Student: The target is the phage tail assembly chaperone from Vallitalea guaymasensis: MENKSILDILLETDINKISELSKTTVEINRLSKVLGEKLILDIRALTSQELEIIEGDNIYEKYIIKAVTIEGKKLTDPILLNKFNIKDPLKIVNKLFNAGEIFNLYKKISSLSGFDEESVKEIKN

The starting minibinder is: SERRRQLEERAERHYRLYLFEKQGAADALAAAKQARAEGKPKDEAEATKDKNMFVNLRDFFEGKYLETLEQLS

Predicted structure:
């Protein structure tokens, strides 16, 4: 039994744990009040590949559609689209959330994806 | 050629994303300045955190844009 180097630990760690995307849960307070029960969203980080291909209009909404689930279902699940009579899946985001909620979700997704200032910190002498 | 056209489209996409995040950074900076002027230090700190995050996103997409330009050269 001996101390392992950080490289040894990295090499022994399951690649699936290393590549697992960060995730968190958030509550949408306004909708919780409307529903009478807490509305909890599951939010995951986006990969570099996912970030690189988002384009055109509605950038915030596209982040949200990729990152957000409710009880394992995407916001674009047919159950939700049919409920709101939505043909264009992108429109579900604006049906559910107001502008401030959308912006705050975008910020949370970006933070989970490693873009806050604390994700990588320089070690000074 | 088809490869060159695809690279040009990719460069334009990344440049538009860079501009998008650059605007987010500018807006967050303006919000921080407004919060300072109003004497709201918690709001200023939060807007400054947002600004720094948008700067990181801006730089990420700028990097992707420059990588694509290198492939076009």

All structures and outcomes here are predicted rather than measured, so real binding may differ.

Does the Phe20→Met/Glu21→Met/Glu46→Asn candidate bind more tightly than the starting design?

Tutor: In the binder's first helix, Phe20 rests against target Ile59 and Tyr60, and Glu21 hydrogen-bonds to target Tyr106; Glu46, in the second, has no lasting contact. The prediction is no, far less tightly. No reliable binding arrangement emerges, perhaps because the ring and hydrogen bond go together. The starting design remains the parent sequence, which changes only when a candidate beats it.

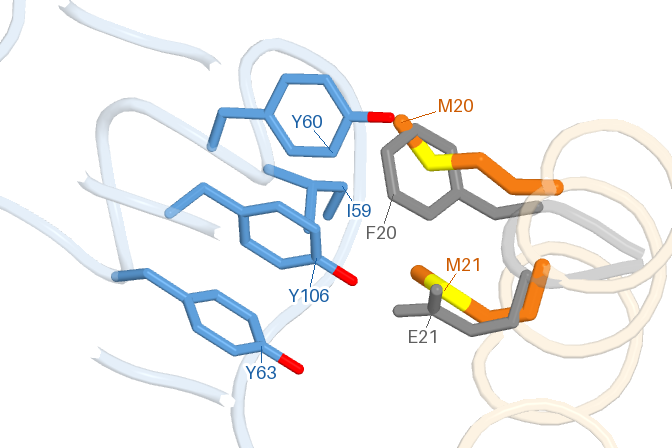
Binder Phe20→Met/Glu21→Met, with old side chains gray, new ones orange, and target Ile59, Tyr60, Tyr63 and Tyr106 blue. In every panel, a dashed line is a polar contact in that particular model; only those that persist from model to model count as bonds in the text.

Student: Does Arg13→Ile/Asp50→Glu/Phe54→Asp make the binder stick better?

Tutor: Arg13 hydrogen-bonds to the target's Glu52 backbone and touches its Ile53 and Glu55. Asp50 forms a salt bridge with target Lys107, and Phe54 meets target Phe103, Tyr106 and Lys107. Predicted binding is much worse, with no dependable placement. Putting a charge against that largely aromatic patch is one plausible cause.

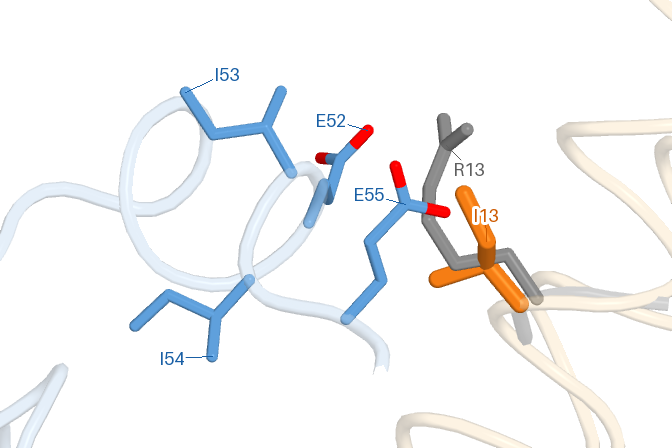
Arg13→Ile, overlaid on the parent's pose, with target Glu52, Ile53, Ile54 and Glu55.

Student: How does Met53→Glu/Leu57→Val/Phe60→Met alter recognition?

Tutor: All three second-helix residues touch target Phe115. Met53 also reaches target Lys107, Ser110, Ser111 and Asp116, and Phe60 reaches target Ser48 and Leu51. Modelled recognition worsens sharply. The complex becomes uncertain, possibly because the nonpolar cover around Phe115 shrinks.

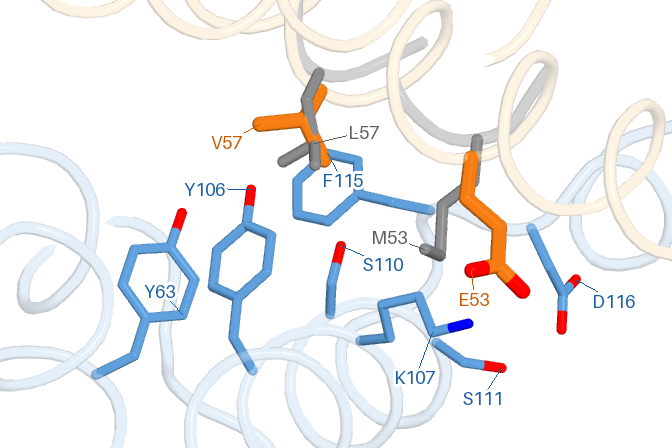
Met53→Glu/Leu57→Val with target Tyr63, Tyr106, Lys107, Ser110, Ser111, Phe115 and Asp116.

Student: Should Asp50→Glu/Phe61→Gln go into affinity maturation?

Tutor: Asp50 pairs with target Lys107, and Phe61 lies against target Leu51. No, predicted binding suffers badly, and no clear docking position remains. Glutamate keeps the charge, so I suspect the lost ring, although neither substitution is tested alone.

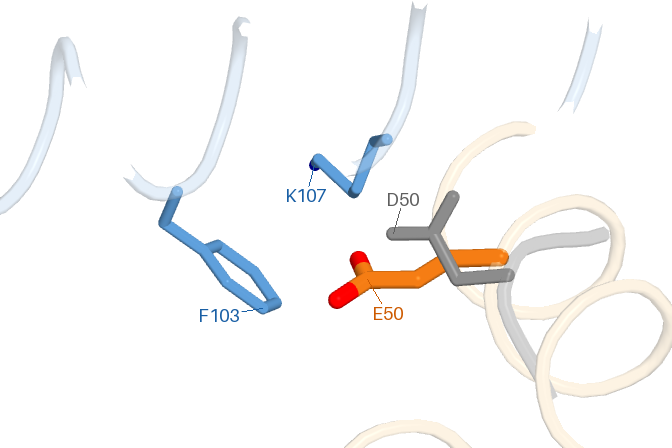
Asp50→Glu with target Phe103 and Lys107.

Student: How would Leu17→Val/Lys64→Arg change engagement with the target?

Tutor: Leu17 contacts target Ile59, and Lys64 forms a salt bridge with target Glu52. Engagement is expected to weaken. Arg64 keeps the bridge, but Val17 only grazes target Ile54, Glu55 and Ile59, suggesting that valine is too short to pack well there.

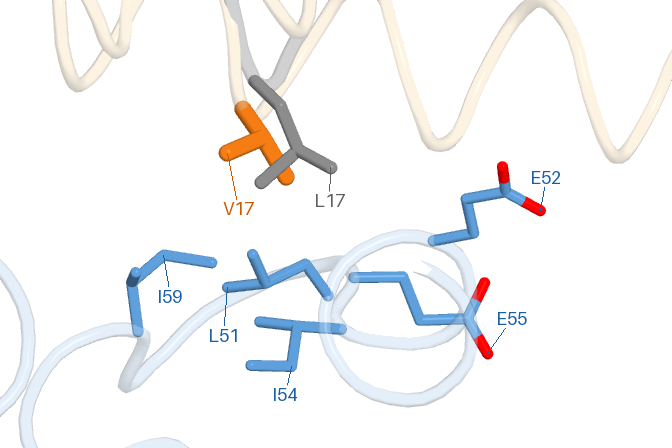
Leu17→Val with target Leu51, Glu52, Ile54, Glu55 and Ile59.

Student: Does Leu57→Gly/Phe61→Asn bind more tightly than the parent sequence?

Tutor: Leu57 and Phe61 cover target Phe115 and Leu51, respectively. No, it is predicted to bind far less tightly, without a settled orientation. Both substitutions remove nonpolar surface, and glycine may also loosen the helix.

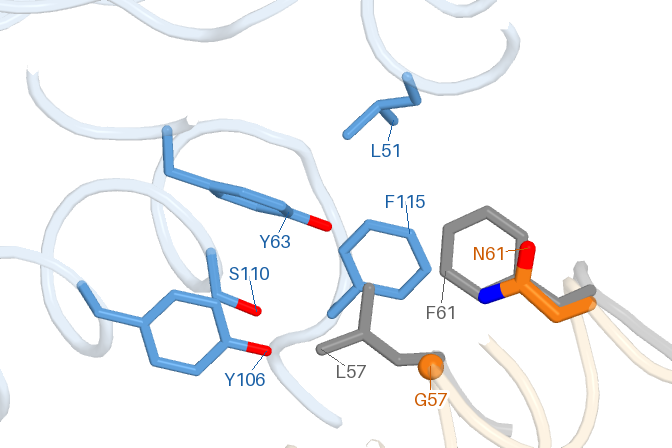
Leu57→Gly/Phe61→Asn with target Leu51, Tyr63, Tyr106, Ser110 and Phe115.

Student: In your view, does Met53→Asp/Leu57→Val/Lys64→Glu help the binder stick?

Tutor: Met53 and Leu57 share target Phe115, while Lys64 pairs with target Glu52. No, computed binding is much worse, and the new contacts cannot be trusted. Shorter side chains probably leave Phe115 exposed, and the reversed charge may repel Glu52.

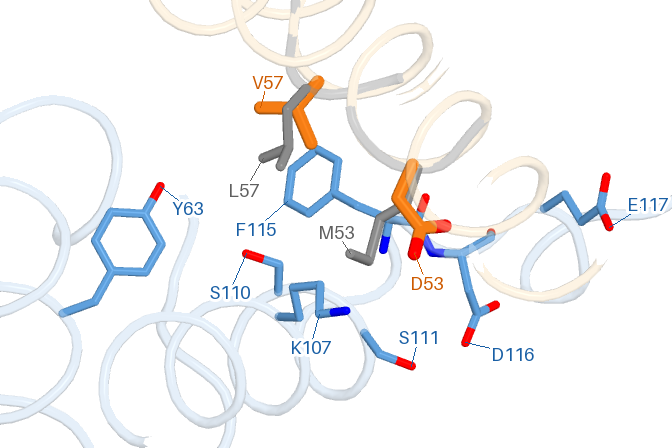
Met53→Asp/Leu57→Val, overlaid on the parent's pose, with target Tyr63, Lys107, Ser110, Ser111, Phe115, Asp116 and Glu117.

Student: What does Phe60→Trp/Phe61→Tyr do to recognition?

Tutor: Both rings touch target Leu51, and Phe60 also meets target Ser48 and Phe115. Predicted recognition improves. Those contacts persist, Trp60 adds target Glu52, and Tyr61 hydrogen-bonds to the target's Tyr63 and Leu51 backbone. Extending the rings while preserving their packing seems to help. Both substitutions enter the parent sequence.

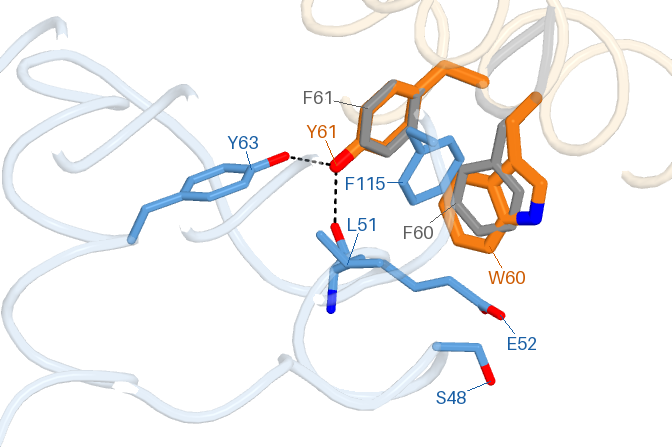
Phe60→Trp/Phe61→Tyr with target Ser48, Leu51, Glu52, Tyr63 and Phe115.

Student: Does Arg13→His/Phe54→Trp belong in affinity maturation?

Tutor: Arg13 bonds to the target's Glu52 backbone, and Phe54 sits against its Phe103, Tyr106 and Lys107. No, the pair is expected to undermine binding severely, and no convincing complex forms. Histidine may lack the reach, or tryptophan may crowd its site.

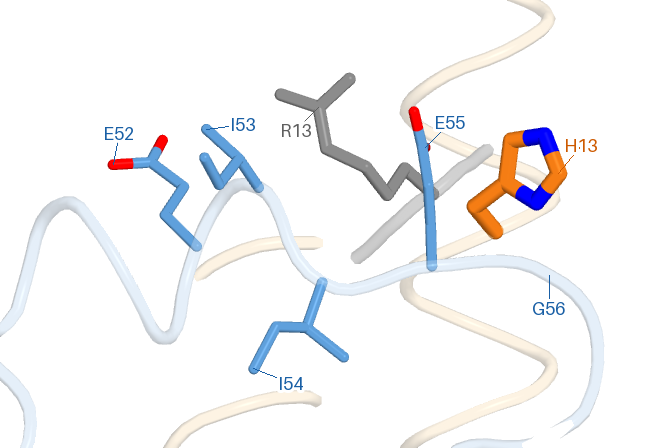
Arg13→His with target Glu52, Ile53, Ile54, Glu55 and Gly56.

Student: How would Leu17→Asn/Lys49→Tyr affect engagement?

Tutor: Leu17 leans on target Ile59, while Lys49, in the second helix, has no consistent partner. Modelled engagement strengthens. Asn17 hydrogen-bonds to the target's Ile54 backbone, and Tyr49 to its Ser111 and Asp116, also packing against the latter. These polar links apparently outweigh the loss of binder Tyr61's bond to target Tyr63. Both substitutions carry forward.

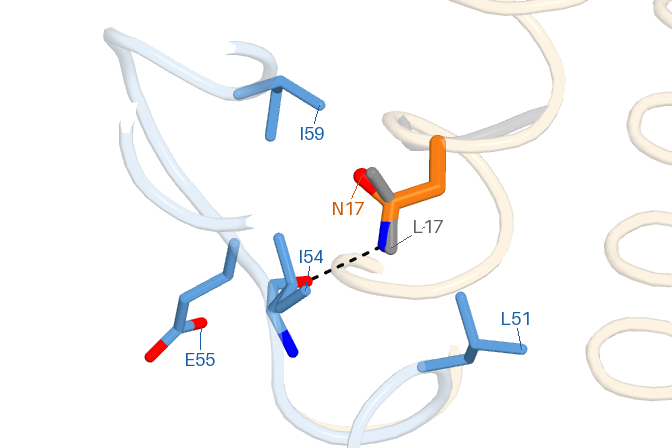
Leu17→Asn with target Leu51, Ile54, Glu55 and Ile59.

Student: Does His14→Gln/Asn56→Arg bind more tightly than this new parent sequence?

Tutor: His14 touches target Glu52, and Asn56 hydrogen-bonds to the target's Phe115 backbone. No, predicted binding is far looser. Gln14 hardly reaches Glu52, and Arg56 lies against target Phe115 and Glu117 without the backbone bond. Binder Tyr49 also loses its bond to target Ser111. These losses probably outweigh binder Tyr61 regaining target Tyr63.

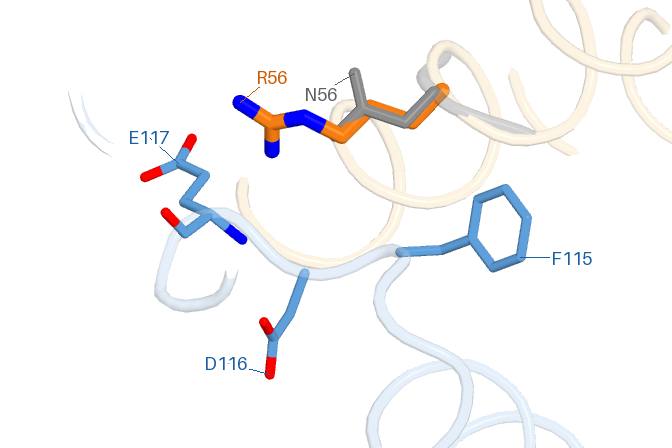
Asn56→Arg with target Phe115, Asp116 and Glu117.

Student: Would Phe20→Trp/Leu57→Ile make it stick better?

Tutor: Phe20 covers target Ile59 and Tyr60, and Leu57 meets target Phe115. No, computed binding is much worse. Both replacements keep those partners; elsewhere, binder Phe54 loses target Lys107, and binder Asn17 gains a bond to the target's Gly56 backbone. The contacts do not explain so large a drop.

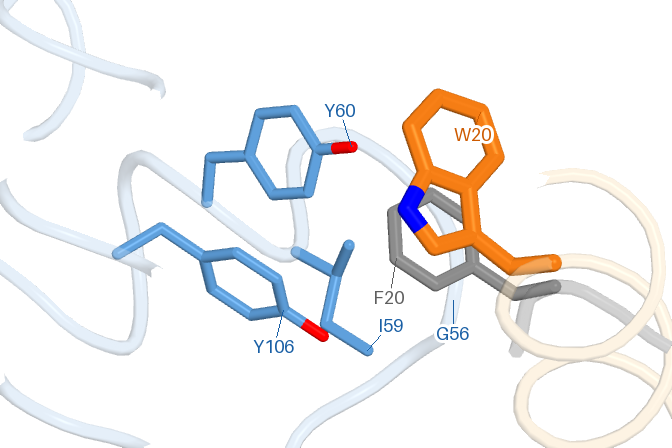
Phe20→Trp with target Gly56, Ile59, Tyr60 and Tyr106.

Student: How does His14→Leu/Tyr61→Phe alter recognition?

Tutor: His14 contacts target Glu52, and Tyr61 both touches target Leu51 and bonds to its backbone. Predicted recognition is essentially unchanged. Leu14 and Phe61 keep the packing, but the bond disappears. The hydroxyl may be dispensable, or a new salt bridge from binder Arg10 to target Glu52 may compensate. The parent sequence stays.

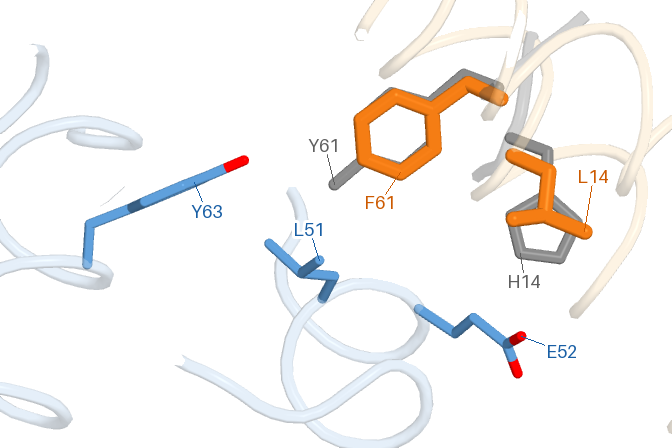
His14→Leu/Tyr61→Phe with target Leu51, Glu52 and Tyr63.

Student: Should affinity maturation include Asn17→Phe/Phe20→Met/Leu57→Met?

Tutor: Asn17 bonds to the target's Ile54 backbone, Phe20 meets its Ile59 and Tyr60, and Leu57 its Phe115. No, expected binding falls steeply, leaving the binder's position unresolved. Losing both the backbone bond and the ring at position 20 could unseat the first helix.

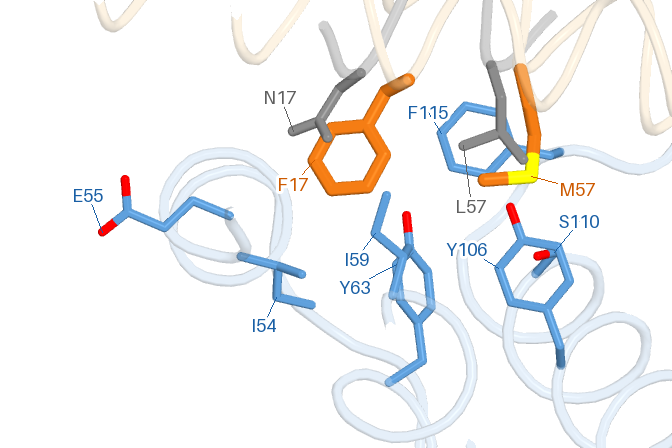
Asn17→Phe/Leu57→Met with target Ile54, Glu55, Ile59, Tyr63, Tyr106, Ser110 and Phe115.

Student: How would Gly24→Leu/Glu46→Asp/Leu57→Met change engagement?

Tutor: Gly24, in the first helix, has no regular contact, Glu46 just brushes target Lys107, and Leu57 touches target Phe115. Predicted engagement strengthens. Leu24 and binder Phe20 now meet target Tyr106, Met57 spans target Tyr63, Ser110 and Phe115, and binder Tyr61 bonds to Tyr63 again. Asp46 has no stable partner. Fuller packing is the likely benefit, and all three join the parent sequence. This suggests that Met57 alone does not explain the previous candidate's decline.

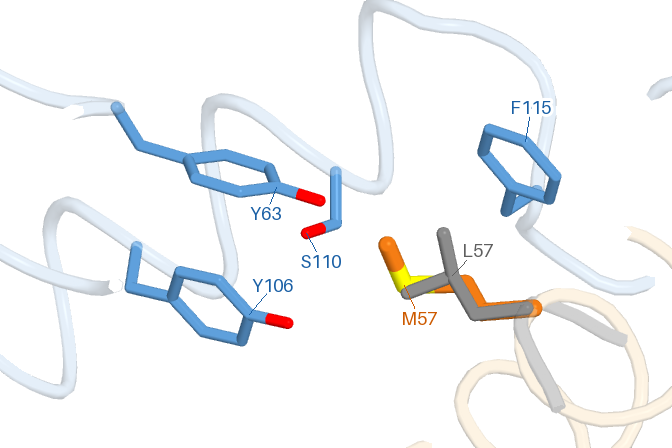
Leu57→Met with target Tyr63, Tyr106, Ser110 and Phe115.

Student: Does Glu21→Tyr/Met57→Val give tighter binding?

Tutor: Glu21 hydrogen-bonds to target Tyr106, and Met57 reaches target Tyr63, Ser110 and Phe115. No, modelled binding is far weaker. Tyr21 bonds to both tyrosines, but Val57 keeps only Phe115. Binder Phe20 and Leu24 lose Tyr106, and binder Tyr61 loses Tyr63, so the new bonding seems a poor trade for the surrounding contacts.

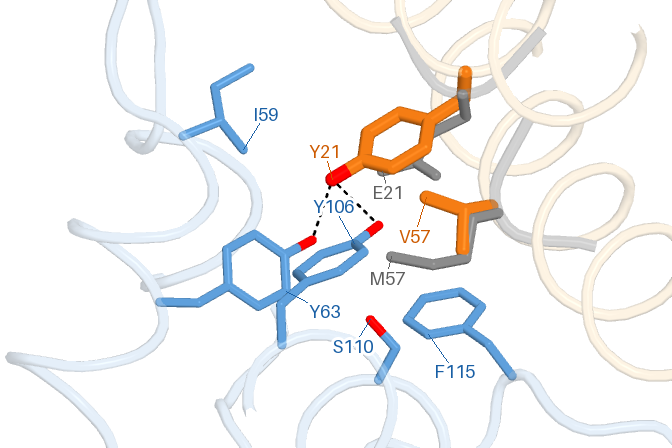
Glu21→Tyr/Met57→Val with target Ile59, Tyr63, Tyr106, Ser110 and Phe115.

Student: Does the binder stick better with Asn56→Leu/Met57→Leu/Lys64→Glu?

Tutor: Asn56 bonds to the target's Phe115 backbone, Met57 packs beside it, and Lys64 pairs with target Glu52. No, predicted binding is much worse, with no credible arrangement. Leucine's side chain cannot hydrogen-bond, and glutamate would face a like charge; either could contribute.

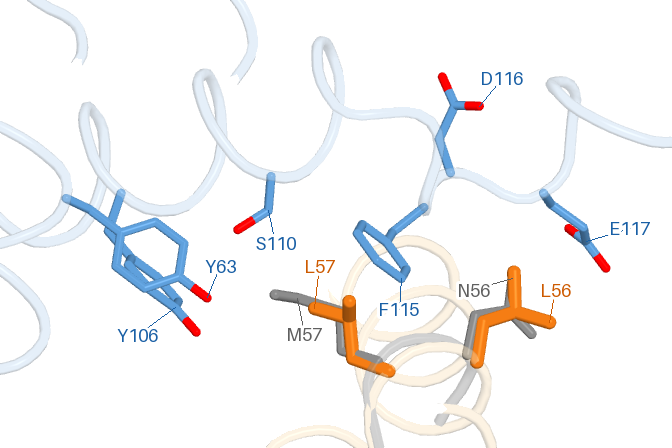
Asn56→Leu/Met57→Leu, overlaid on the parent's pose, with target Tyr63, Tyr106, Ser110, Phe115, Asp116 and Glu117.

Student: How does Tyr49→Asn/Met57→Val affect recognition?

Tutor: Tyr49 bonds to target Ser111 and Asp116, and Met57 touches target Tyr63, Ser110 and Phe115. Computed recognition worsens. Asn49 makes no sustained contact, and Val57 retains only Phe115. Despite some new packing elsewhere, binder Arg16 and Asn52 lose polar links to target Glu55 and Glu117, respectively. Both replacements may simply be too short.

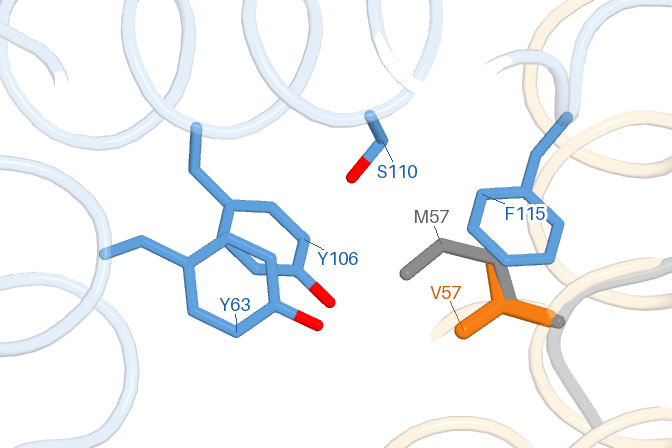
Met57→Val with target Tyr63, Tyr106, Ser110 and Phe115.

Student: Which design is best overall?

Tutor: The one carrying Leu17→Asn/Gly24→Leu/Glu46→Asp/Lys49→Tyr/Leu57→Met/Phe60→Trp/Phe61→Tyr. It is predicted to bind far better than the start, with a confidently modelled interface.

Its sequence is: SERRRQLEERAERHYRNYLFEKQLAADALAAAKQARAEGKPKDEADATYDKNMFVNMRDWYEGKYLETLEQLS

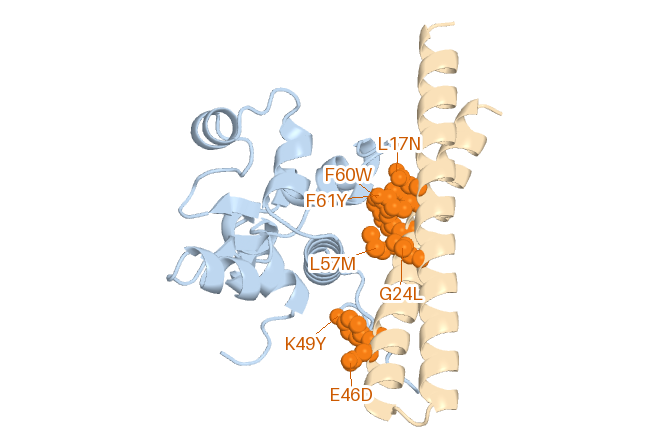
The whole final complex, with the target pale blue, the binder pale orange, and side chains that differ from the start as orange spheres.

Student: What does this target want from a binder?

Tutor: The predictions favor broad nonpolar packing: binder Met53, Met57 and Trp60 around target Phe115; binder Phe20, Leu24 and Phe54 around target Tyr106; and an aromatic ring at binder position 61 against target Leu51.

They also favor polar anchors. Binder Arg13, Asn17 and Asn56 bond to the target's backbone, Glu21 to its Tyr106, and Tyr49 to its Ser111 and Asp116. Binder Asp50 and Lys64 complement the charges of target Lys107 and Glu52.

They disfavor acids at binder positions 53, 54 and 64, valine or glycine at 57, and amides at 61. Bulk alone is no guide, since tryptophan accompanies a gain at 60 but large losses at 20 and 54. Because the substitutions come in groups, each of these preferences remains an inference.